Designing a minibinder against a Geobacteraceae glycosyltransferase

A tyrosine near the end of the target's last helix marked one edge of the site. The target was a glycosyltransferase from Geobacteraceae, possibly just one domain of it, and the binder was a 66-residue protein. All structures and binding outcomes here came from computational prediction, and none was measured in an assay.

Target sequence: MKILITVGTTPFDKLIRFCDENLDASLAITLQISNAASYIPRRFDYFNYVNDIISSYRNSDLVITHAGAGTIFTLLEMQKRIIVVPNLDRDDSHQKDLSDVVARKKWGLVCWHIEALPDLVAHSTHFKISPYEHQRFFGGRYIESMVRDLYHG

Starting binder: MNLVQFDMIIKRKEAESFIKKIRKALKKVEKELGIQVLEQIFNLFPTEDPDLVKLRIQIYLVEKDN

Backbone model:
């Protein structure tokens, strides 16, 4: 089982350090770190952020990721098994809200406490997930029009 | 995937205040459309005119359950 741990463009040294120091060395792990990361992995293979991360997603059986909407919805459309690790040290609630949706919809697992991550990885092949199905949303034209009107009116 | 994405050409001097207006207006839209906005991403790209930028707007959302 090939595991990708990816944090996108914003550093998440707490997650990367924990994974590098605590996950079983026999696991096939690759770490994608931010270009601004302070922690450099010592035990597992790693790479910096790349524009074509899709190839890395495709080659992985499990993706452990931060709660970034672009990353998560891309992975869900690819039908990847995911574990979401929200960075809850921030003031805004966006990572928590997205993680709540993933958990409620059963699209993947959520790691609310980093210390639980090794156990979630061990169970990652056994959990039942609900398929993500693309939904039509017809309010996009309304939102775009409203935004353009804010600027011009 | 519930992604609303579009680009606008705006004055660079106005970009920060306009983004704040968008964030405020989207709270009202959540109520009107029964949606939850999960992430809003704003990127500015240069144009040939130094006074103008391209604002890329990406809004990720889901419809609220009952």

Residues numbered up to 66 below belong to the binder, and higher numbers to the target. The binder's first strand ran from target F137 toward that tyrosine, Y151, its first helix lay against the target's last, and its other strands reached toward A69 and F73. A script made each variant from the best design so far, called the parent sequence.

The first variant carried I10S and E14Q. Both original residues rested against target Y151, and E14 also hydrogen bonded to it. The pair was predicted to be severely damaging. No reliable pose emerged, so the cause was uncertain, though serine would offer the ring little nonpolar cover.

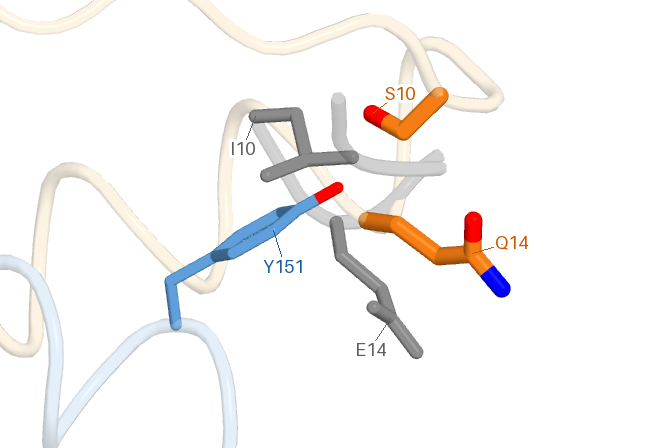
I10S and E14Q near Y151, with old side chains gray, new ones orange and target residues blue. Throughout, dashed lines are the polar contacts of just the one model drawn; the text follows the consensus of the predictions, so the two can differ.

Next came N2E and E32K. N2 had only grazed target Y132 and Q135, while E32 hydrogen bonded to Y142. The calculation favored this variant, which became the parent sequence. E2 hydrogen bonded to H134 and the Q135 backbone and lay against F137, and K32 kept the bond to Y142 while adding packing. The longer, acidic residue 2 plausibly anchored the target loop, but either edit could have contributed.

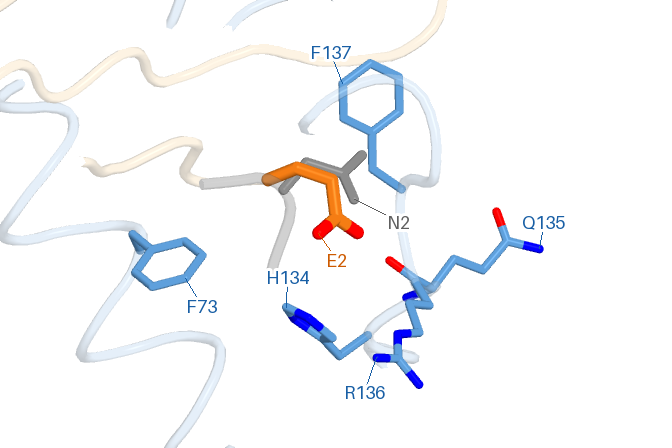
N2E with target F73, H134, Q135 and F137.

E2N, reversing the edit at that loop, was combined with Q36K, where glutamine had brushed target D97, V101 and R104. The result was a poorer predicted binder. K36 formed a salt bridge with D97, but N2 gave up H134 and F137 for F73, Y132 and Q135. The new bridge apparently could not make up for losing the glutamate.

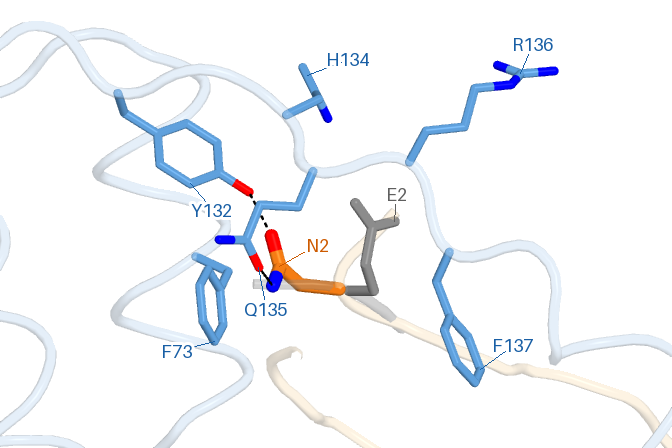
E2N with target F73, Y132, H134, Q135 and F137.

K11D and Y60L replaced a lysine whose backbone bonded to target Y151 and a tyrosine lying on A69, G70 and F73. Together they were expected to hurt badly. D11 kept the backbone bond, whereas L60 lost G70 and the binder's N-terminus shed several contacts. A flat ring may fit this small-residue surface better than leucine, although the charge reversal at 11 could also have mattered.

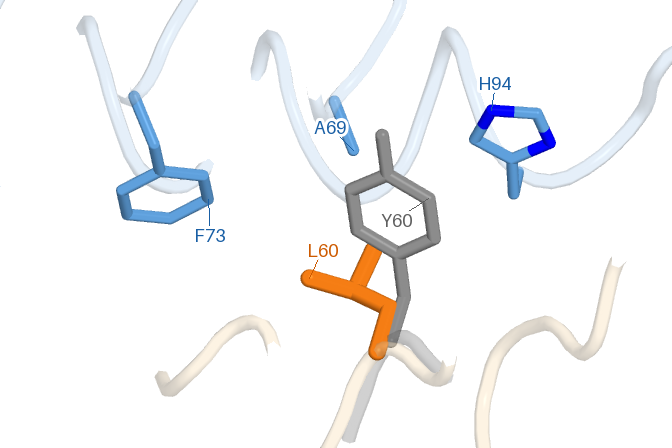
Y60L with target A69, F73 and H94, the old binder overlaid on the new pose.

Two aromatics were introduced with E2W and D7Y. E2 held the loop around target H134, and D7 bonded to R148 through its backbone. The calculation disfavored the combination. Y7 preserved that bond, and W2 spread over Q135, R136 and F137 without bonding to H134. Extra bulk seemed a poor substitute for the acid's polar contact.

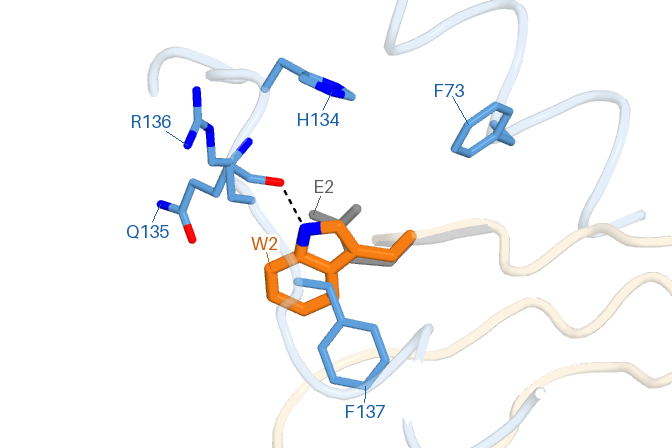
E2W with target H134, Q135, R136 and F137.

E14D shortened the glutamate at target Y151, and E39Y replaced one that touched A69 and hydrogen bonded to its backbone. This was a much poorer predicted binder. D14 retained both kinds of contact with Y151. Y39 leaned on A69 and H94 but lacked the backbone bond, making it the likelier culprit, and binder V4 also came away from F137 and I143.

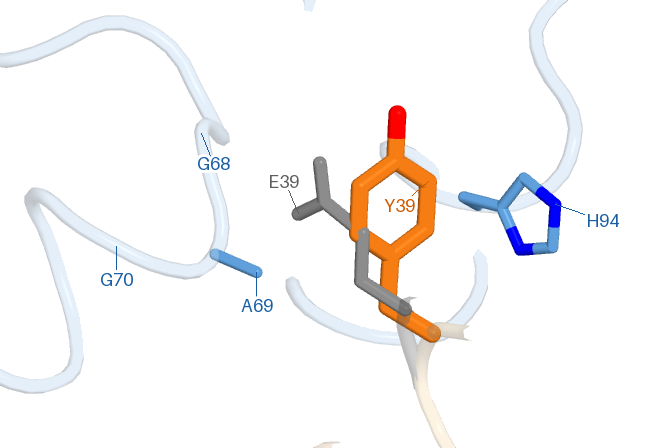
E39Y with target G68, A69, G70 and H94.

I10V and E14K revisited the pair that packed against target Y151. They were predicted to be tolerated, with no clear gain, and the parent sequence stood. V10 still touched the ring, while K14 made no lasting contact. The E14 hydrogen bond therefore looked dispensable, which pointed toward I10S as the trouble in the first variant.

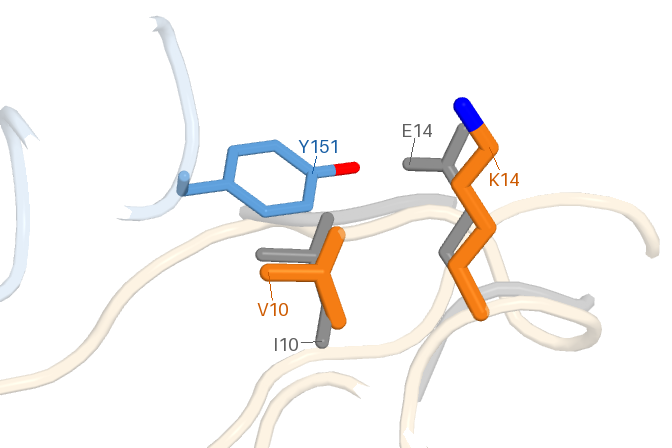
I10V and E14K near target Y151.

With F6K and I10F, the residues replaced were a phenylalanine covering target E144 and V147 and the isoleucine on Y151. The prediction was that this would be harmful. F10 stayed on Y151, but K6 touched only E144, and binder residues 7 and 8 lost R148. Lysine probably covered the hydrophobic V147 poorly, despite the acid nearby.

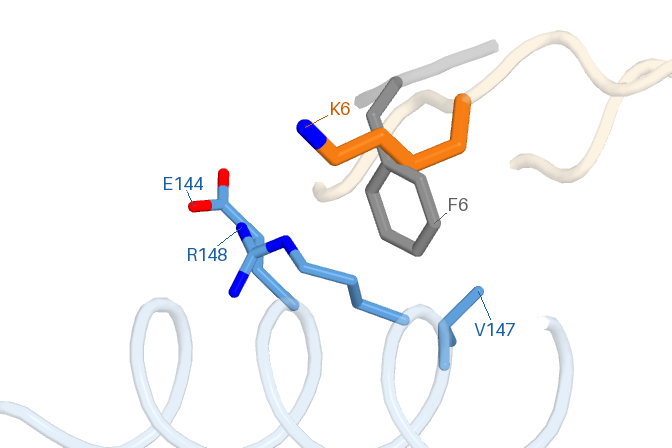
F6K with target E144, V147 and R148.

D7S, F18L and E63I arrived together. D7 made the backbone bond to target R148, F18 packed against V147, L150 and Y151, and E63 touched F137. The set was predicted to be advantageous and was carried forward. S7 kept its bond and L18 let go of V147, while I63 lay against Q135 and F137 and added a backbone hydrogen bond to Q135. Nonpolar packing at 63 was a plausible source of the gain, though its share could not be separated.

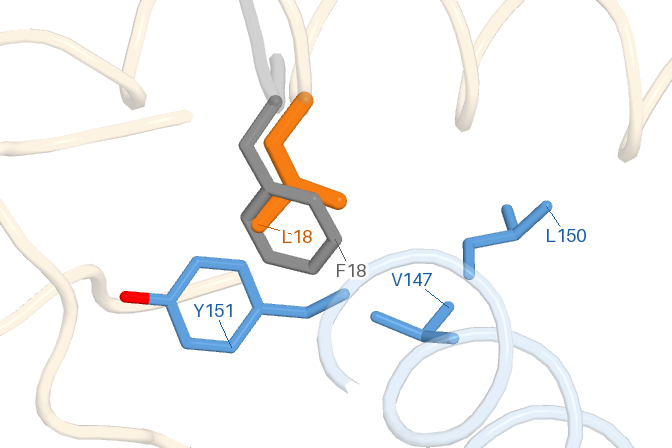
F18L with target V147, L150 and Y151.

The following variant combined V4T, Q36N and E39D. V4 sat on target F137 and G140, Q36 scarcely reached D97, and E39 bonded to the A69 backbone. The edits were expected to hurt. N36 gained a hydrogen bond to D97, but T4 lost F137 and D39 lost the backbone bond. Threonine may have been too polar, and aspartate too short.

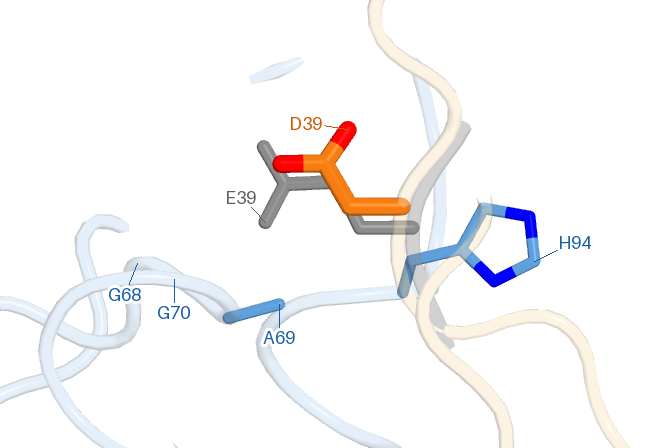
E39D with target G68, A69, G70 and H94.

M1G and I59M came next. M1 nestled among target A69, F73, W107 and Y132, with backbone bonds to Y132 and Q135, whereas I59 hardly reached I143. The calculation disfavored this pair. M59 now packed against I143, but G1 kept only the Y132 bond, and binder L3 and Y60 both lost F73. Emptying the methionine's aromatic niche probably outweighed the added contact.

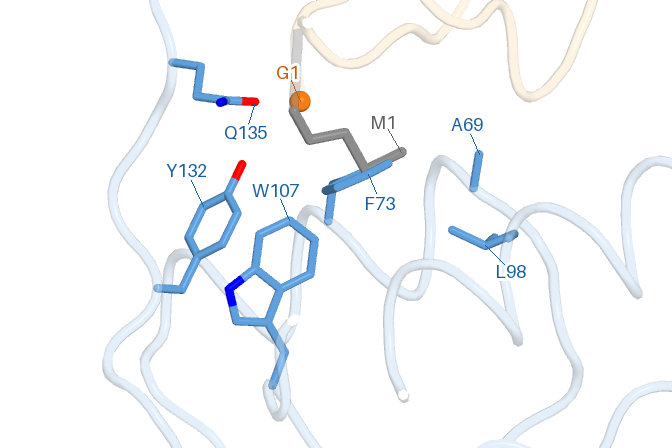
M1G with target A69, F73, W107, Y132 and Q135.

I19E, I22T and Q36K changed a residue with no persistent target contact, one resting on V147, and the glutamine near D97. They were predicted to be harmless but no improvement, and were not kept. E19 made no steady contact, T22 only skimmed V147 and L150, and K36 again bridged to D97. Binder L18 and L26 picked up contacts on the target helix, perhaps compensating for the smaller residue 22.

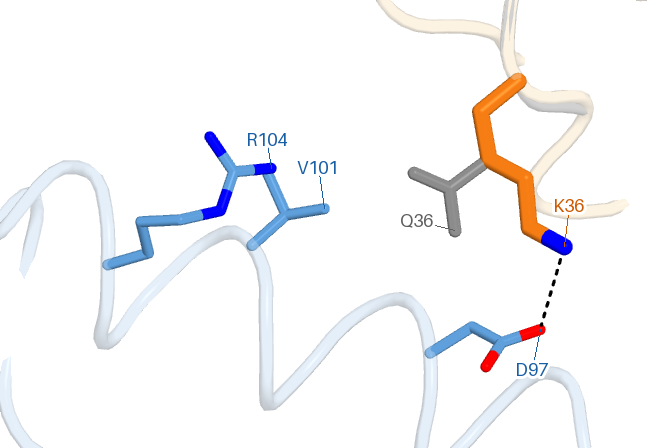
Q36K with target D97, V101 and R104.

Q36K was then joined by V4I and K11R, at the valine on target F137 and G140 and the lysine whose backbone bonded to Y151. Predicted binding was essentially unchanged, as was the parent sequence. I4 and R11 reproduced the old contacts, as suited conservative replacements. The D97 salt bridge formed once more without an evident net benefit.

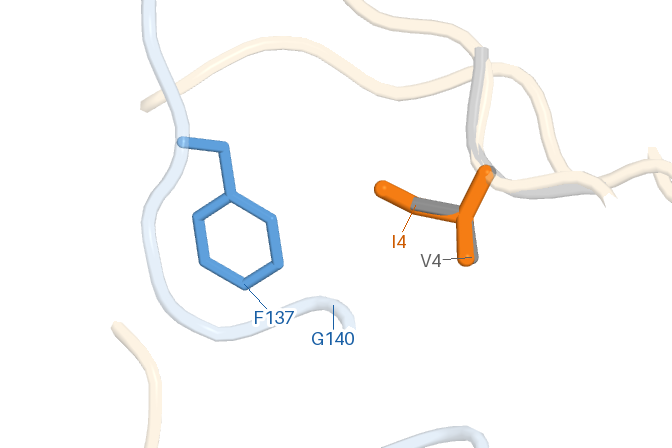
V4I with target F137 and G140.

E2D shortened the acid touching target H134 and F137, and A25M enlarged an alanine on M146. This better predicted binder became the parent sequence. D2 kept the H134 hydrogen bond, packed against Q135 and F137, and bonded to the F137 backbone. M25 spanned M146 and L150, and binder K21 and V29 gained helix contacts too. Either a closer fit to the loop or fuller hydrophobic packing could have explained the gain.

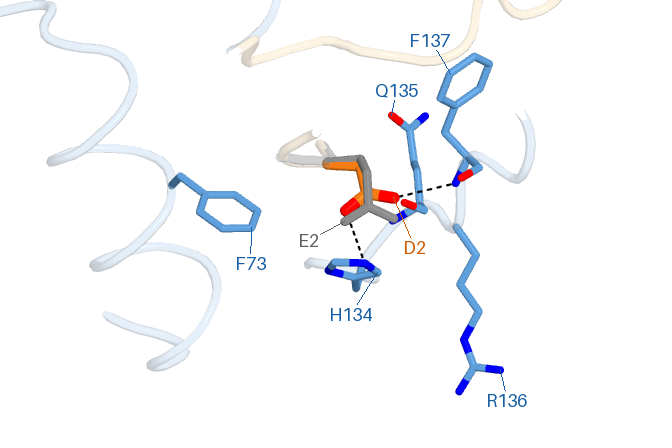
E2D with target H134, Q135, R136 and F137.

D2N, L26M and I63L altered that aspartate, a leucine just within reach of target I143, and the isoleucine against Q135 and F137. The calculation strongly disfavored them and gave no trustworthy pose. Changing two of the loop's partners at once may have been responsible, but no contacts were available to check this.

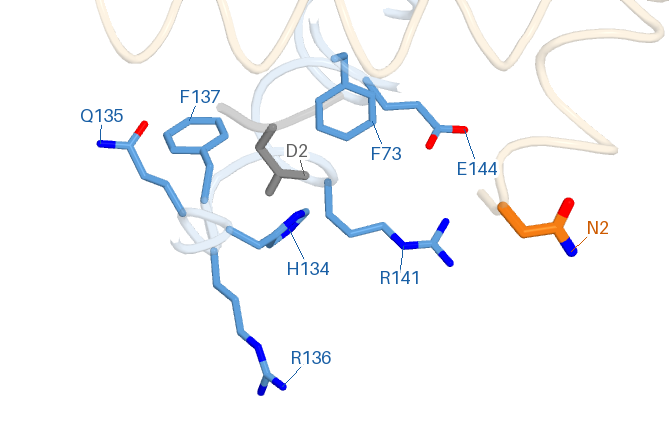
D2N near target H134, Q135 and F137, the variant overlaid on the earlier design's pose.

D2N was next paired with L18F, at the leucine on target L150 and Y151. These edits were predicted to be very harmful. F18 regained V147, and N2 bonded to the loop backbone but no longer to H134, while binder M1 lost a bond to Q135. Since asparagine and aspartate are nearly the same size, the missing charge was a reasonable suspect, though the larger residue 18 could not be excluded.

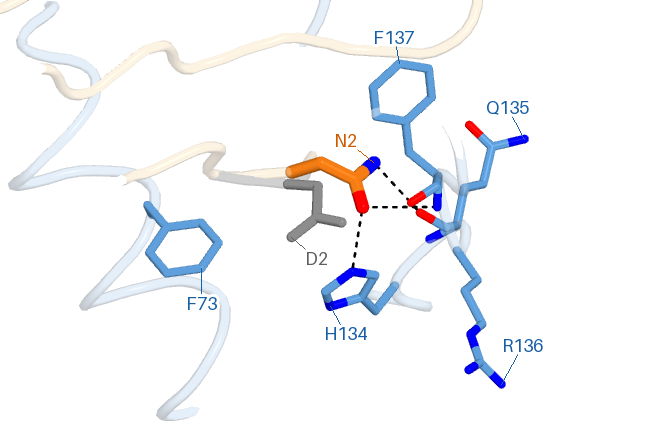
D2N with target H134, Q135, R136 and F137.

K21R and Y60K replaced the lysine against target L150 and the tyrosine over A69, G70 and F73. A far poorer predicted binder resulted. R21 added a hydrogen bond to the L150 backbone, but K60 had no stable contact, and binder M1 lost W107 and Q135. As with Y60L, removing the ring appeared to unsettle the N-terminus as well.

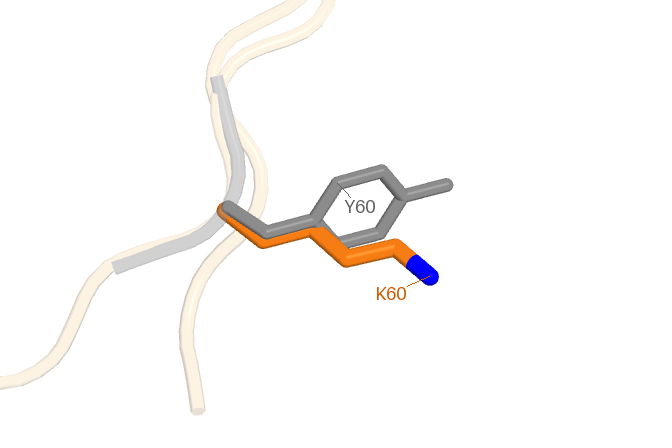
Y60K, with the old binder overlaid on the new pose and no target residue close enough to draw.

I22T and I57S both involved isoleucines near target V147, the first packed against it and the second only glancing it. The pair was predicted to be highly damaging, and no dependable pose was found. I22T had been tolerated in other company, so I57S, or the two polar replacements together, may have weakened the binder's own core.

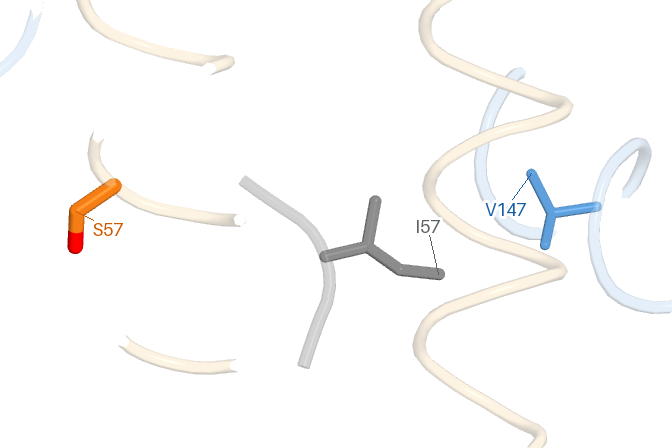
I57S near target V147, the variant overlaid on the earlier design's pose.

D2L and L3V changed the aspartate bonded to target H134 and the F137 backbone, and the leucine on F73. They were expected to hurt substantially. V3 still touched F73, and L2 packed on Q135 and F137 but made neither hydrogen bond, while binder M1 lost its backbone pairing with Q135. Packing alone again seemed insufficient at position 2.

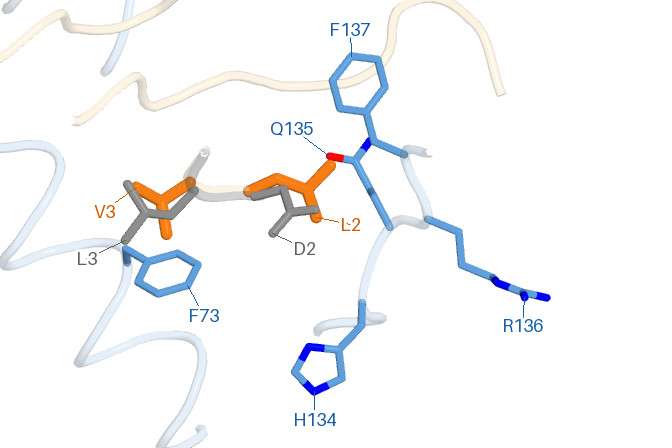
D2L and L3V with target F73, H134, Q135 and F137.

The best design overall was the variant that introduced E2D and A25M. It differed from the start by N2D, D7S, F18L, A25M, E32K and E63I, and was a far better predicted binder with a confidently modelled interface.

Final binder: MDLVQFSMIIKRKEAESLIKKIRKMLKKVEKKLGIQVLEQIFNLFPTEDPDLVKLRIQIYLVIKDN

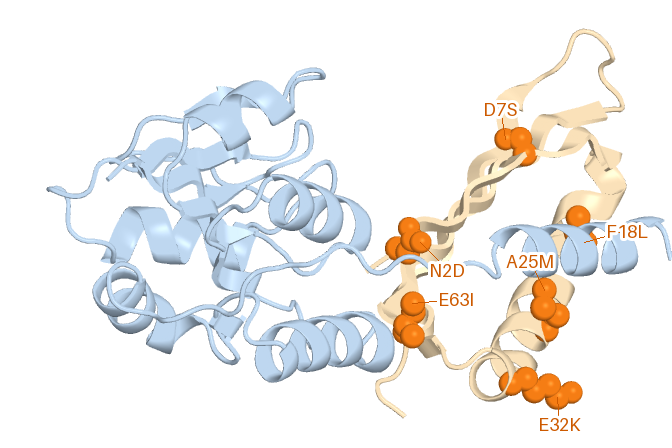
The final complex, with the target pale blue, the binder pale orange and side chains that differ from the start as orange spheres.

Since edits always came in groups, the preferences at single positions remained inferences. At the target's loop from Y132 to F137, the predictions favored an acid at binder position 2 that hydrogen bonded to H134, with nonpolar residues at 4 and 63 against F137. Beside the loop they favored methionine at 1 among F73, L98 and W107, tyrosine at 60 over A69, G70 and F73, and a glutamate at 39 long enough to reach the A69 backbone.

Along the target's last helix, the predictions favored hydrophobic cover, with phenylalanine at 6 on V147, isoleucine or valine at 10 on Y151, leucine at 18 on L150 and Y151, and methionine at 25 across M146 and L150. Positions 7 and 11 bound through their backbones and accepted some substitution. The hydrogen bond from 14 appeared optional, and a salt bridge to D97 brought no evident gain. The changes to avoid, on these predictions, were neutralizing position 2, stripping the side chain from 1, removing the ring at 60, replacing the glutamate at 39, and putting polar residues at 4, 6, 10 or the probable core position 57.